# Designing a nanobody against the spore protein Tlp

The target is Tlp, a small, acid-soluble spore protein from Eubacteriales.

Target sequence: MDNNSGTIKEMHEEEGREKIKKLQKKIDTTKYNMEVSSEILAETPSDTQKVKLIEKNKRRRHGIAGLEKEIRDMEEALEK

The site is helical and takes in target residues Q24, I27, D28, K31, M34, E35, R61, I64, E68, I71, R72 and E75, a mixture of polar, charged and nonpolar side chains. The binder is a 112-residue nanobody, numbered sequentially along its chain.

Starting sequence: EVQLVESGGGLVQAGGSLRLSCVASGIDLRLHRLAWYRQPPGNERDWVATIYYDTIKYADSVKGRFTVSRDNAKNTLYLQMNSLEPEDTATYYCWDKAFDIWGQGTLVTVSS

Predicted structure:
């Protein structure tokens, strides 16, 4: 019972850590895409494209903030 | 909404110390590349230090005198400035690279 209960807890903790890694990778990819879009924004003469890229990066910032909160909540759950 | 707010600036005599704070909201500072920059009066912004995870890099002009640290529980980045010189007089900013967001800045004046 104790060994089986400990193994189940270890599996759940590993699943939690793997989900966190997946979210971190998604965050990192999105940050990279934001940096690319910012470089394009700095060089484009098109006002229409500038607006689209600014709005896209605004949505990306909001999405990242949500994912980071999700990671923090999962980390706190793992500590209990 | 994502914000960076600097504080802790002021007037200090040469040789003195100050600690600057950058409080972040809307982001998790652990996961972001952050930097301290400073803008001396009448000059462009100069890089001071960068932190990303546990990696910290410093400009040559501040190595050994300035230390960057982070308090994850308070989501706050610090810049400890020791052995201050009049050349360190500037407005100090924190910056998030990926979001390209700056704080409003905090003024440090070092008198001789």

All structures, and all verdicts on whether binding rises, falls or holds, are computed rather than measured. Each variant is made from the best design so far, called the baseline, and compared with it. The first baseline is the starting design, which cannot be placed reliably on the target.

## 1. H32→F

Problem: What's H32→F, in the binder's CDR1, likely to do to binding?

Solution: Likely diminish it. Phenylalanine keeps a flat ring but gives up histidine's hydrogen-bonding nitrogens. Neither design has a reliable position on the target, so contacts cannot explain the difference. H32 stays.

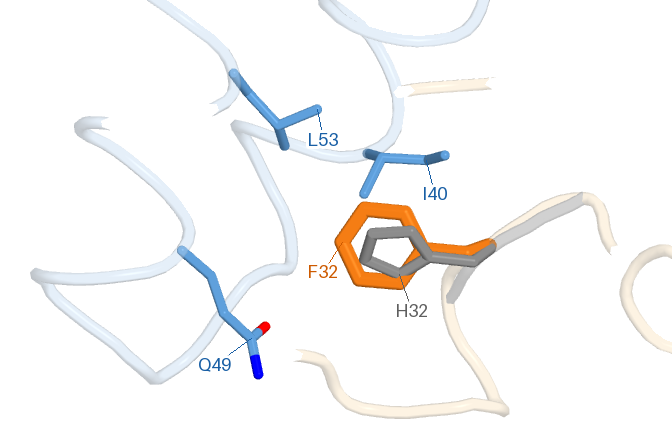
H32→F near target I40, Q49 and L53, with the old binder laid onto the new pose; in close-ups the old side chain is gray, the new one orange and target residues blue. These views use one predicted model apiece and draw its polar contacts as dashes; a bond that most other predictions lack is treated as absent in the text.

## 2. D28→N

Problem: Is predicted binding diminished in the variant with D28→N in CDR1?

Solution: Yes, diminished. Asparagine removes a negative charge while keeping nearly the same shape. The binder's placement is uncertain before and after, leaving the cause open. The baseline keeps its aspartate.

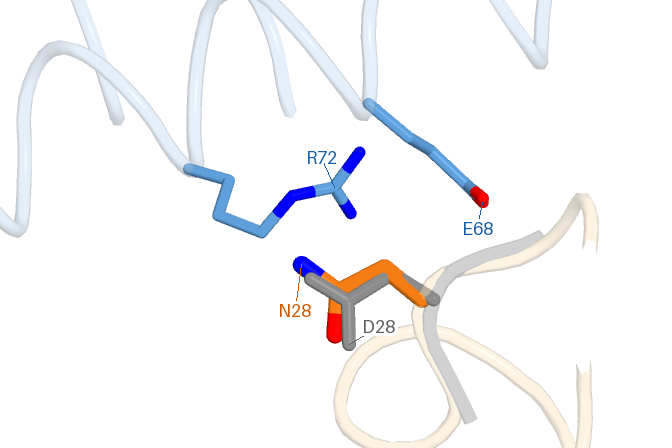
D28→N with target E68 and R72.

## 3. F99→Y

Problem: I'm curious whether F99→Y, in CDR3, leaves the target bound more firmly than the baseline does.

Solution: No, less firmly, by prediction. The replacement adds a polar hydroxyl to the ring, but without a dependable model of either complex its surroundings are unknown. F99 is retained.

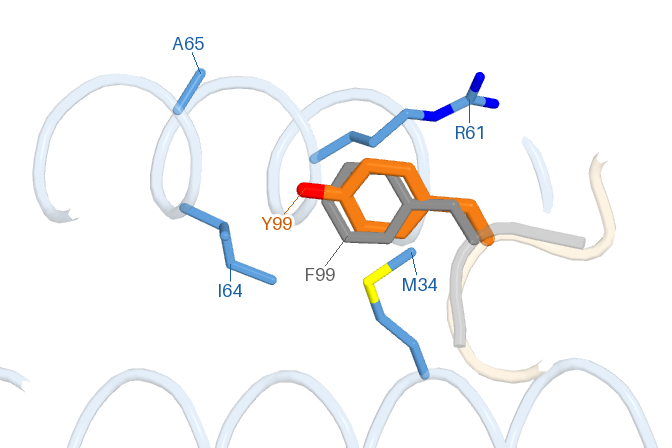
F99→Y with target M34, R61, I64 and A65.

## 4. R30→F

Problem: What's R30→F, in CDR1, likely to do to binding?

Solution: Likely weaken it. A flexible, positive side chain becomes a nonpolar ring that cannot form salt bridges. Neither design docks convincingly, so no particular lost contact can be blamed. R30 stays.

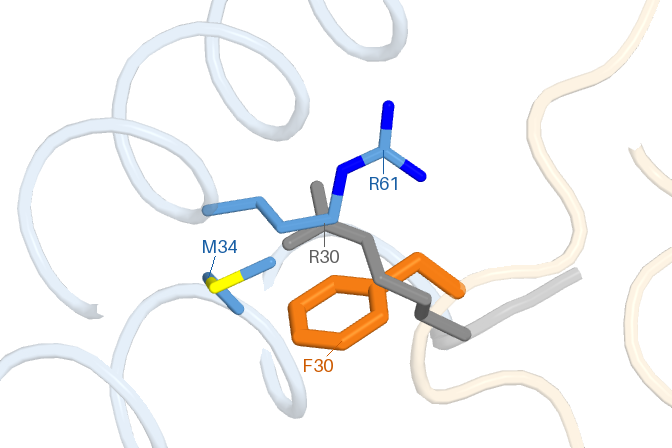
R30→F near target M34 and R61, with the old binder laid onto the new pose.

## 5. A98→V

Problem: Is predicted binding diminished in the variant with A98→V in CDR3?

Solution: Yes, it is. Valine adds bulk and branching close to the loop's backbone. Whether that crowds anything is unclear, since both placements are doubtful. Alanine remains.

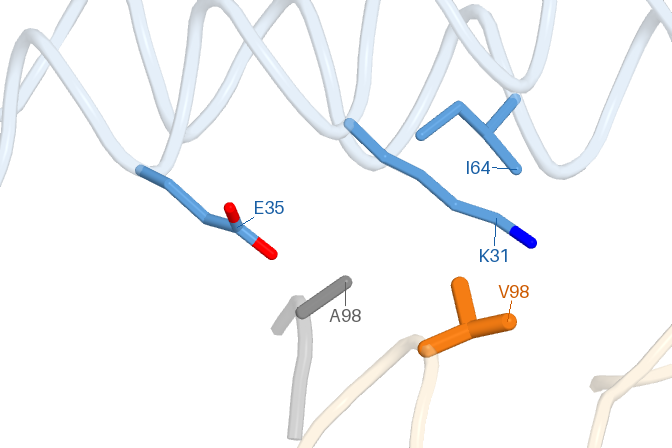
A98→V with target K31, E35 and I64.

## 6. F99→R

Problem: I'd appreciate your insight: does F99→R, in CDR3, hold the target more firmly than the baseline does?

Solution: No, the modelled hold is weaker. A hydrophobic ring gives way to a long, charged side chain, and the binder still finds no settled position that could explain the result. The baseline stands.

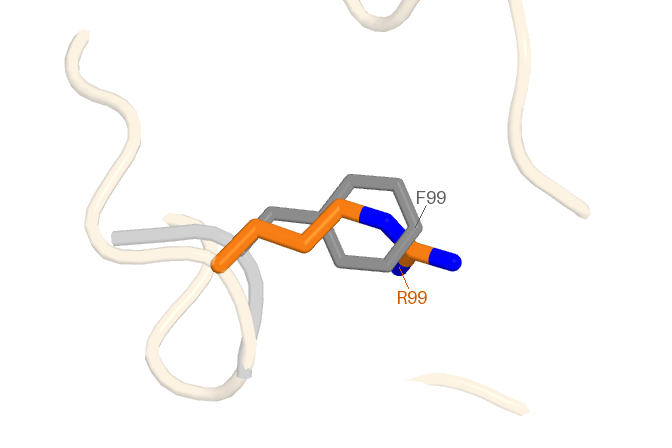
F99→R with the old binder laid onto the new pose and no target residue close enough to be drawn.

## 7. F99→W

Problem: What's F99→W, in CDR3, likely to do to binding?

Solution: Likely diminish it. Tryptophan offers a larger aromatic surface, yet the complex stays unresolved. Phenylalanine outperforms tyrosine, arginine and tryptophan here, for reasons the contacts do not reveal, and is kept.

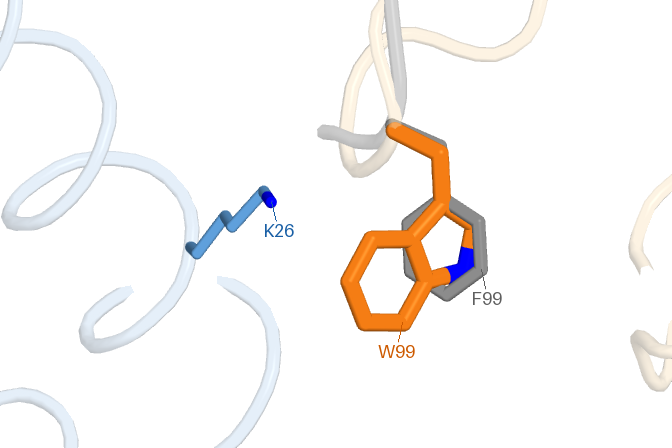
F99→W near target K26, with the old binder laid onto the new pose.

## 8. L31→F

Problem: Is predicted binding diminished in the variant with L31→F in CDR1?

Solution: No; it is enhanced. With leucine the binder has no reliable placement, whereas with phenylalanine it settles onto the site. The new ring rests against target Q24, E68 and I71, and the residue's backbone hydrogen-bonds to target K31.

A broad, nonpolar ring plausibly covers the isoleucine and the carbon stems of the polar residues better than leucine can. This variant becomes the baseline.

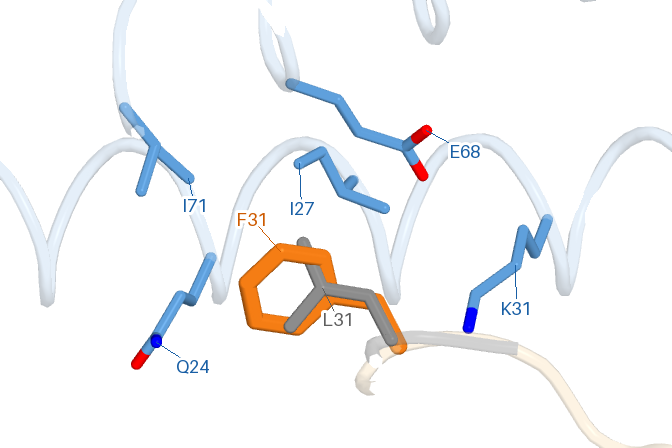
L31→F with target Q24, I27, K31, E68 and I71.

## 9. Y53→K

Problem: I'm curious whether Y53→K, in CDR2, leaves the target bound more firmly than the baseline does.

Solution: No, less firmly, by prediction. The binder's Y53 hydrogen-bonds to target D28. Lysine could in principle pair with that aspartate, but it makes no lasting contact with the target. Binder H32 gains contact with target K31, apparently too little to compensate. The rigid tyrosine may present its donor more dependably than a flexible lysine, and it stays.

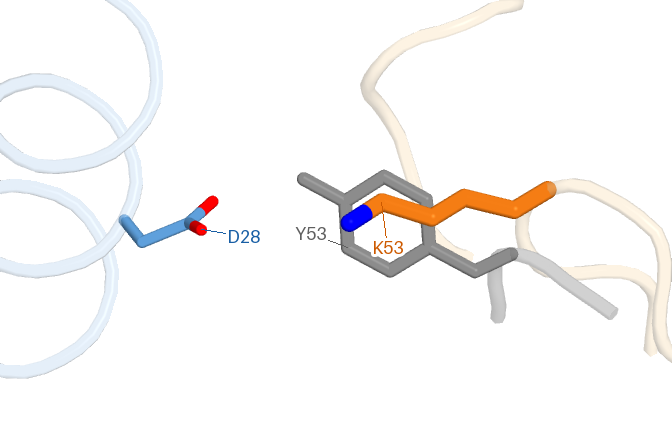
Y53→K with target D28.

## 10. H32→W

Problem: What's H32→W, in CDR1, likely to do to binding?

Solution: Likely diminish it greatly. In the baseline, H32 hydrogen-bonds to target E68; with tryptophan, the binder no longer docks reliably. Tryptophan also has a ring NH, but its larger frame probably cannot put that donor in the same place. H32 is retained.

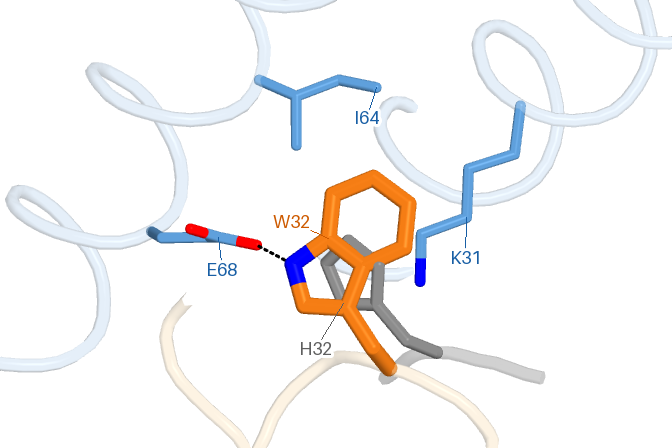
H32→W with target K31, I64 and E68.

## 11. F31→E

Problem: Is predicted binding diminished in the variant with F31→E in CDR1?

Solution: Yes, severely. The baseline's ring lies against target Q24, E68 and I71, with a backbone hydrogen bond to target K31. With glutamate, the whole placement becomes uncertain. Losing the nonpolar surface and bringing a negative charge near target E68 could both contribute. F31 stays.

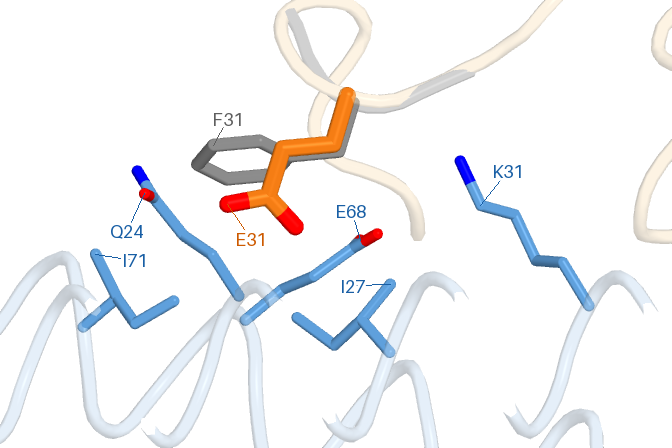
F31→E with target Q24, I27, K31, E68 and I71, the variant laid onto the earlier design's pose.

## 12. Y52→R

Problem: I'd value your view: does Y52→R, in CDR2, hold the target more firmly than the baseline does?

Solution: No, the modelled hold is far weaker. The binder's Y52 only grazes target D28 and K31, yet with arginine the complex loses its defined arrangement. A long, positive side chain may be awkward beside the target's lysine, despite the nearby aspartate. The baseline is unchanged.

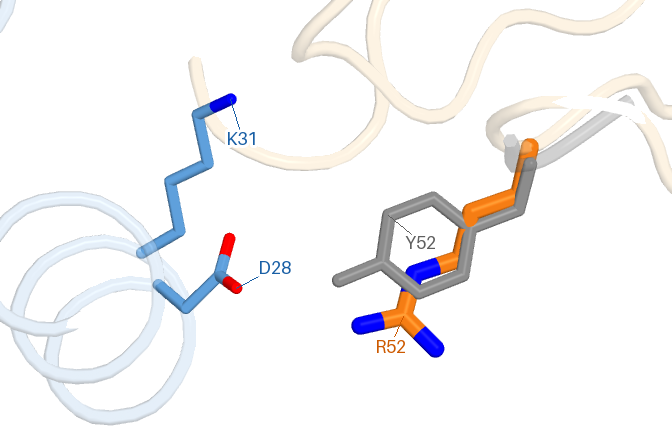
Y52→R with target D28 and K31.

## 13. H32→V

Problem: What's H32→V, in CDR1, likely to do to binding?

Solution: Likely weaken it sharply. Valine's side chain cannot reproduce the hydrogen bond to target E68, and no trustworthy placement remains. Since phenylalanine and tryptophan also do worse, the position seems to need histidine's combination of modest size and a well-placed polar nitrogen. It is kept.

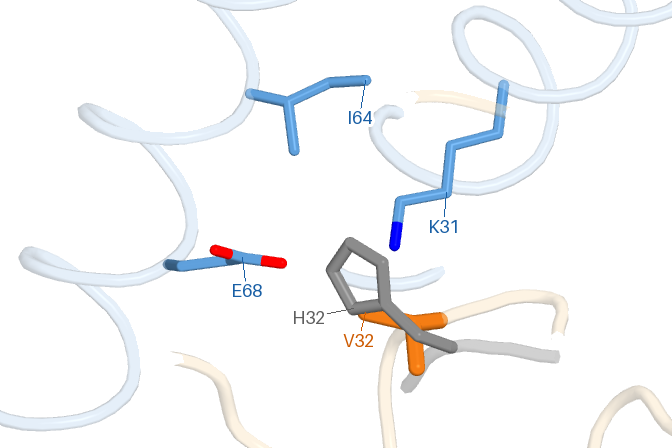
H32→V with target K31, I64 and E68.

## 14. Y52→M

Problem: Is predicted binding diminished in the variant with Y52→M in CDR2?

Solution: Yes, greatly. Tyrosine's light touch on target D28 and K31 gives way to a binder with no dependable position. Methionine is neutral, so charge cannot be the whole story here. Like arginine, it replaces a ring with a flexible chain, which may matter more, though such faint contacts explain little. The variant is dropped.

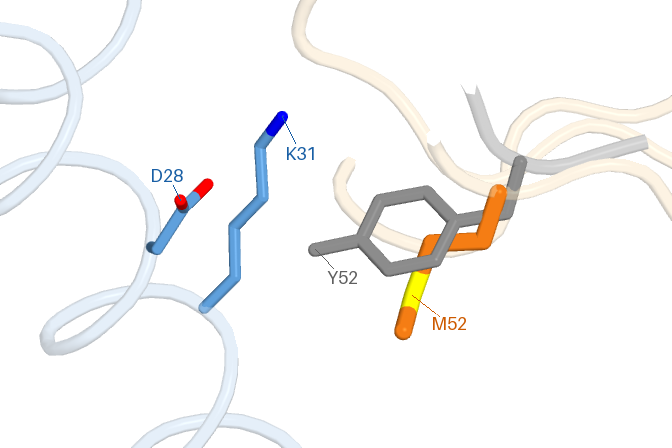
Y52→M with target D28 and K31.

## 15. Y52→H

Problem: I'm curious whether Y52→H, in CDR2, leaves the target bound more firmly than the baseline does.

Solution: Yes, far more firmly, by prediction. Where tyrosine merely brushes target D28 and K31, histidine forms a hydrogen bond to target K31. An uncharged histidine can accept such a bond from lysine, and it keeps the flat ring that arginine and methionine lack. That pairing of shape and polarity probably explains the gain. The new baseline carries L31→F + Y52→H.

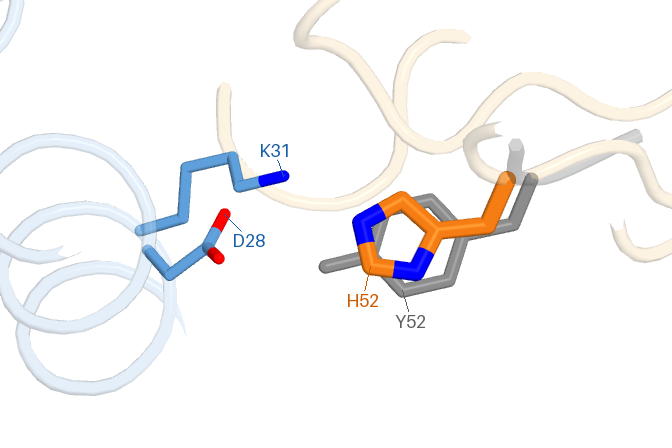
Y52→H with target D28 and K31.

## 16. F31→Y

Problem: What's F31→Y, in CDR1, likely to do to binding?

Solution: Likely diminish it greatly. In this baseline, F31 nestles against target Q24, I27, E68 and I71 and keeps its backbone hydrogen bond to target K31. One added hydroxyl leaves the binder without a reliable placement. The spot may have no room for that group, or no partner to repay its loss of water. F31 stays.

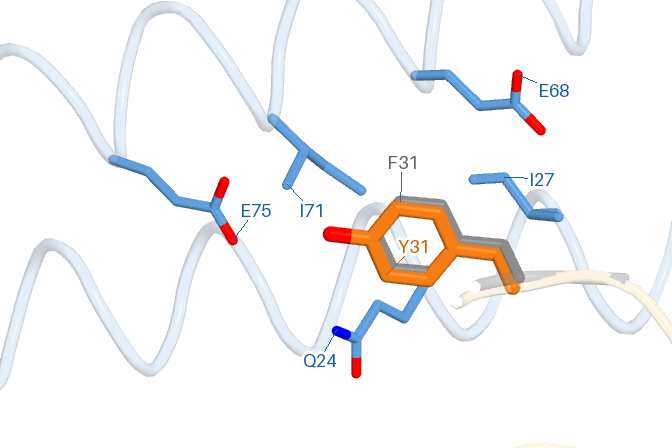
F31→Y with target Q24, I27, E68, I71 and E75, the variant laid onto the earlier design's pose.

## 17. F31→H

Problem: Is predicted binding diminished in the variant with F31→H in CDR1?

Solution: Yes, severely. Histidine is smaller and more polar, and the arrangement in which F31 meets target Q24, I27, E68 and I71 is no longer dependable. Together with leucine, glutamate and tyrosine, this suggests a need for a ring that is both fully nonpolar and the right size. The baseline stands.

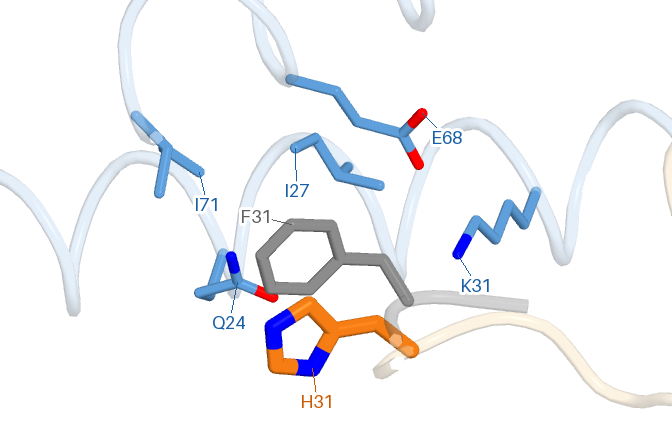
F31→H with target Q24, I27, K31, E68 and I71.

## What the target wants from a binder

The best design is L31→F + Y52→H. It is predicted to bind far better than the start, with moderate confidence in the modelled interface.

Final sequence: EVQLVESGGGLVQAGGSLRLSCVASGIDLRFHRLAWYRQPPGNERDWVATIHYDTIKYADSVKGRFTVSRDNAKNTLYLQMNSLEPEDTATYYCWDKAFDIWGQGTLVTVSS

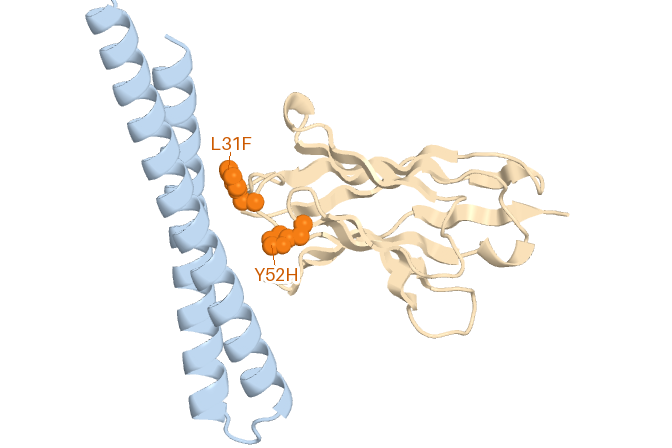
The whole final complex, with the target pale blue, the binder pale orange and the side chains that differ from the start as orange spheres.

The predictions favor phenylalanine at binder position 31, set against target Q24, I27, E68 and I71. Around it they favor rings that make hydrogen bonds: binder H32 to target E68, binder H52 to target K31, and binder Y53 to target D28.

Other contacts complete the model. Binder D28 touches target E68 and makes a backbone hydrogen bond with it. Binder R30 forms a salt bridge with target E75, though it also sits near the like-charged target R72. In CDR3, K97 meets target E35, A98 meets target K31, and I101 meets target R61. Binder F99 lies against target M34, R61 and I64, with a backbone hydrogen bond to R61. The predictions favor keeping binder D28, R30, A98 and F99, but their replacements are tried only without a reliable placement, so the reasons are uncertain.

On the binder, the predictions argue against polar groups or leucine at 31, larger or nonpolar side chains at 32, and flexible chains in place of the rings at 52 and 53, even when a charge looks complementary.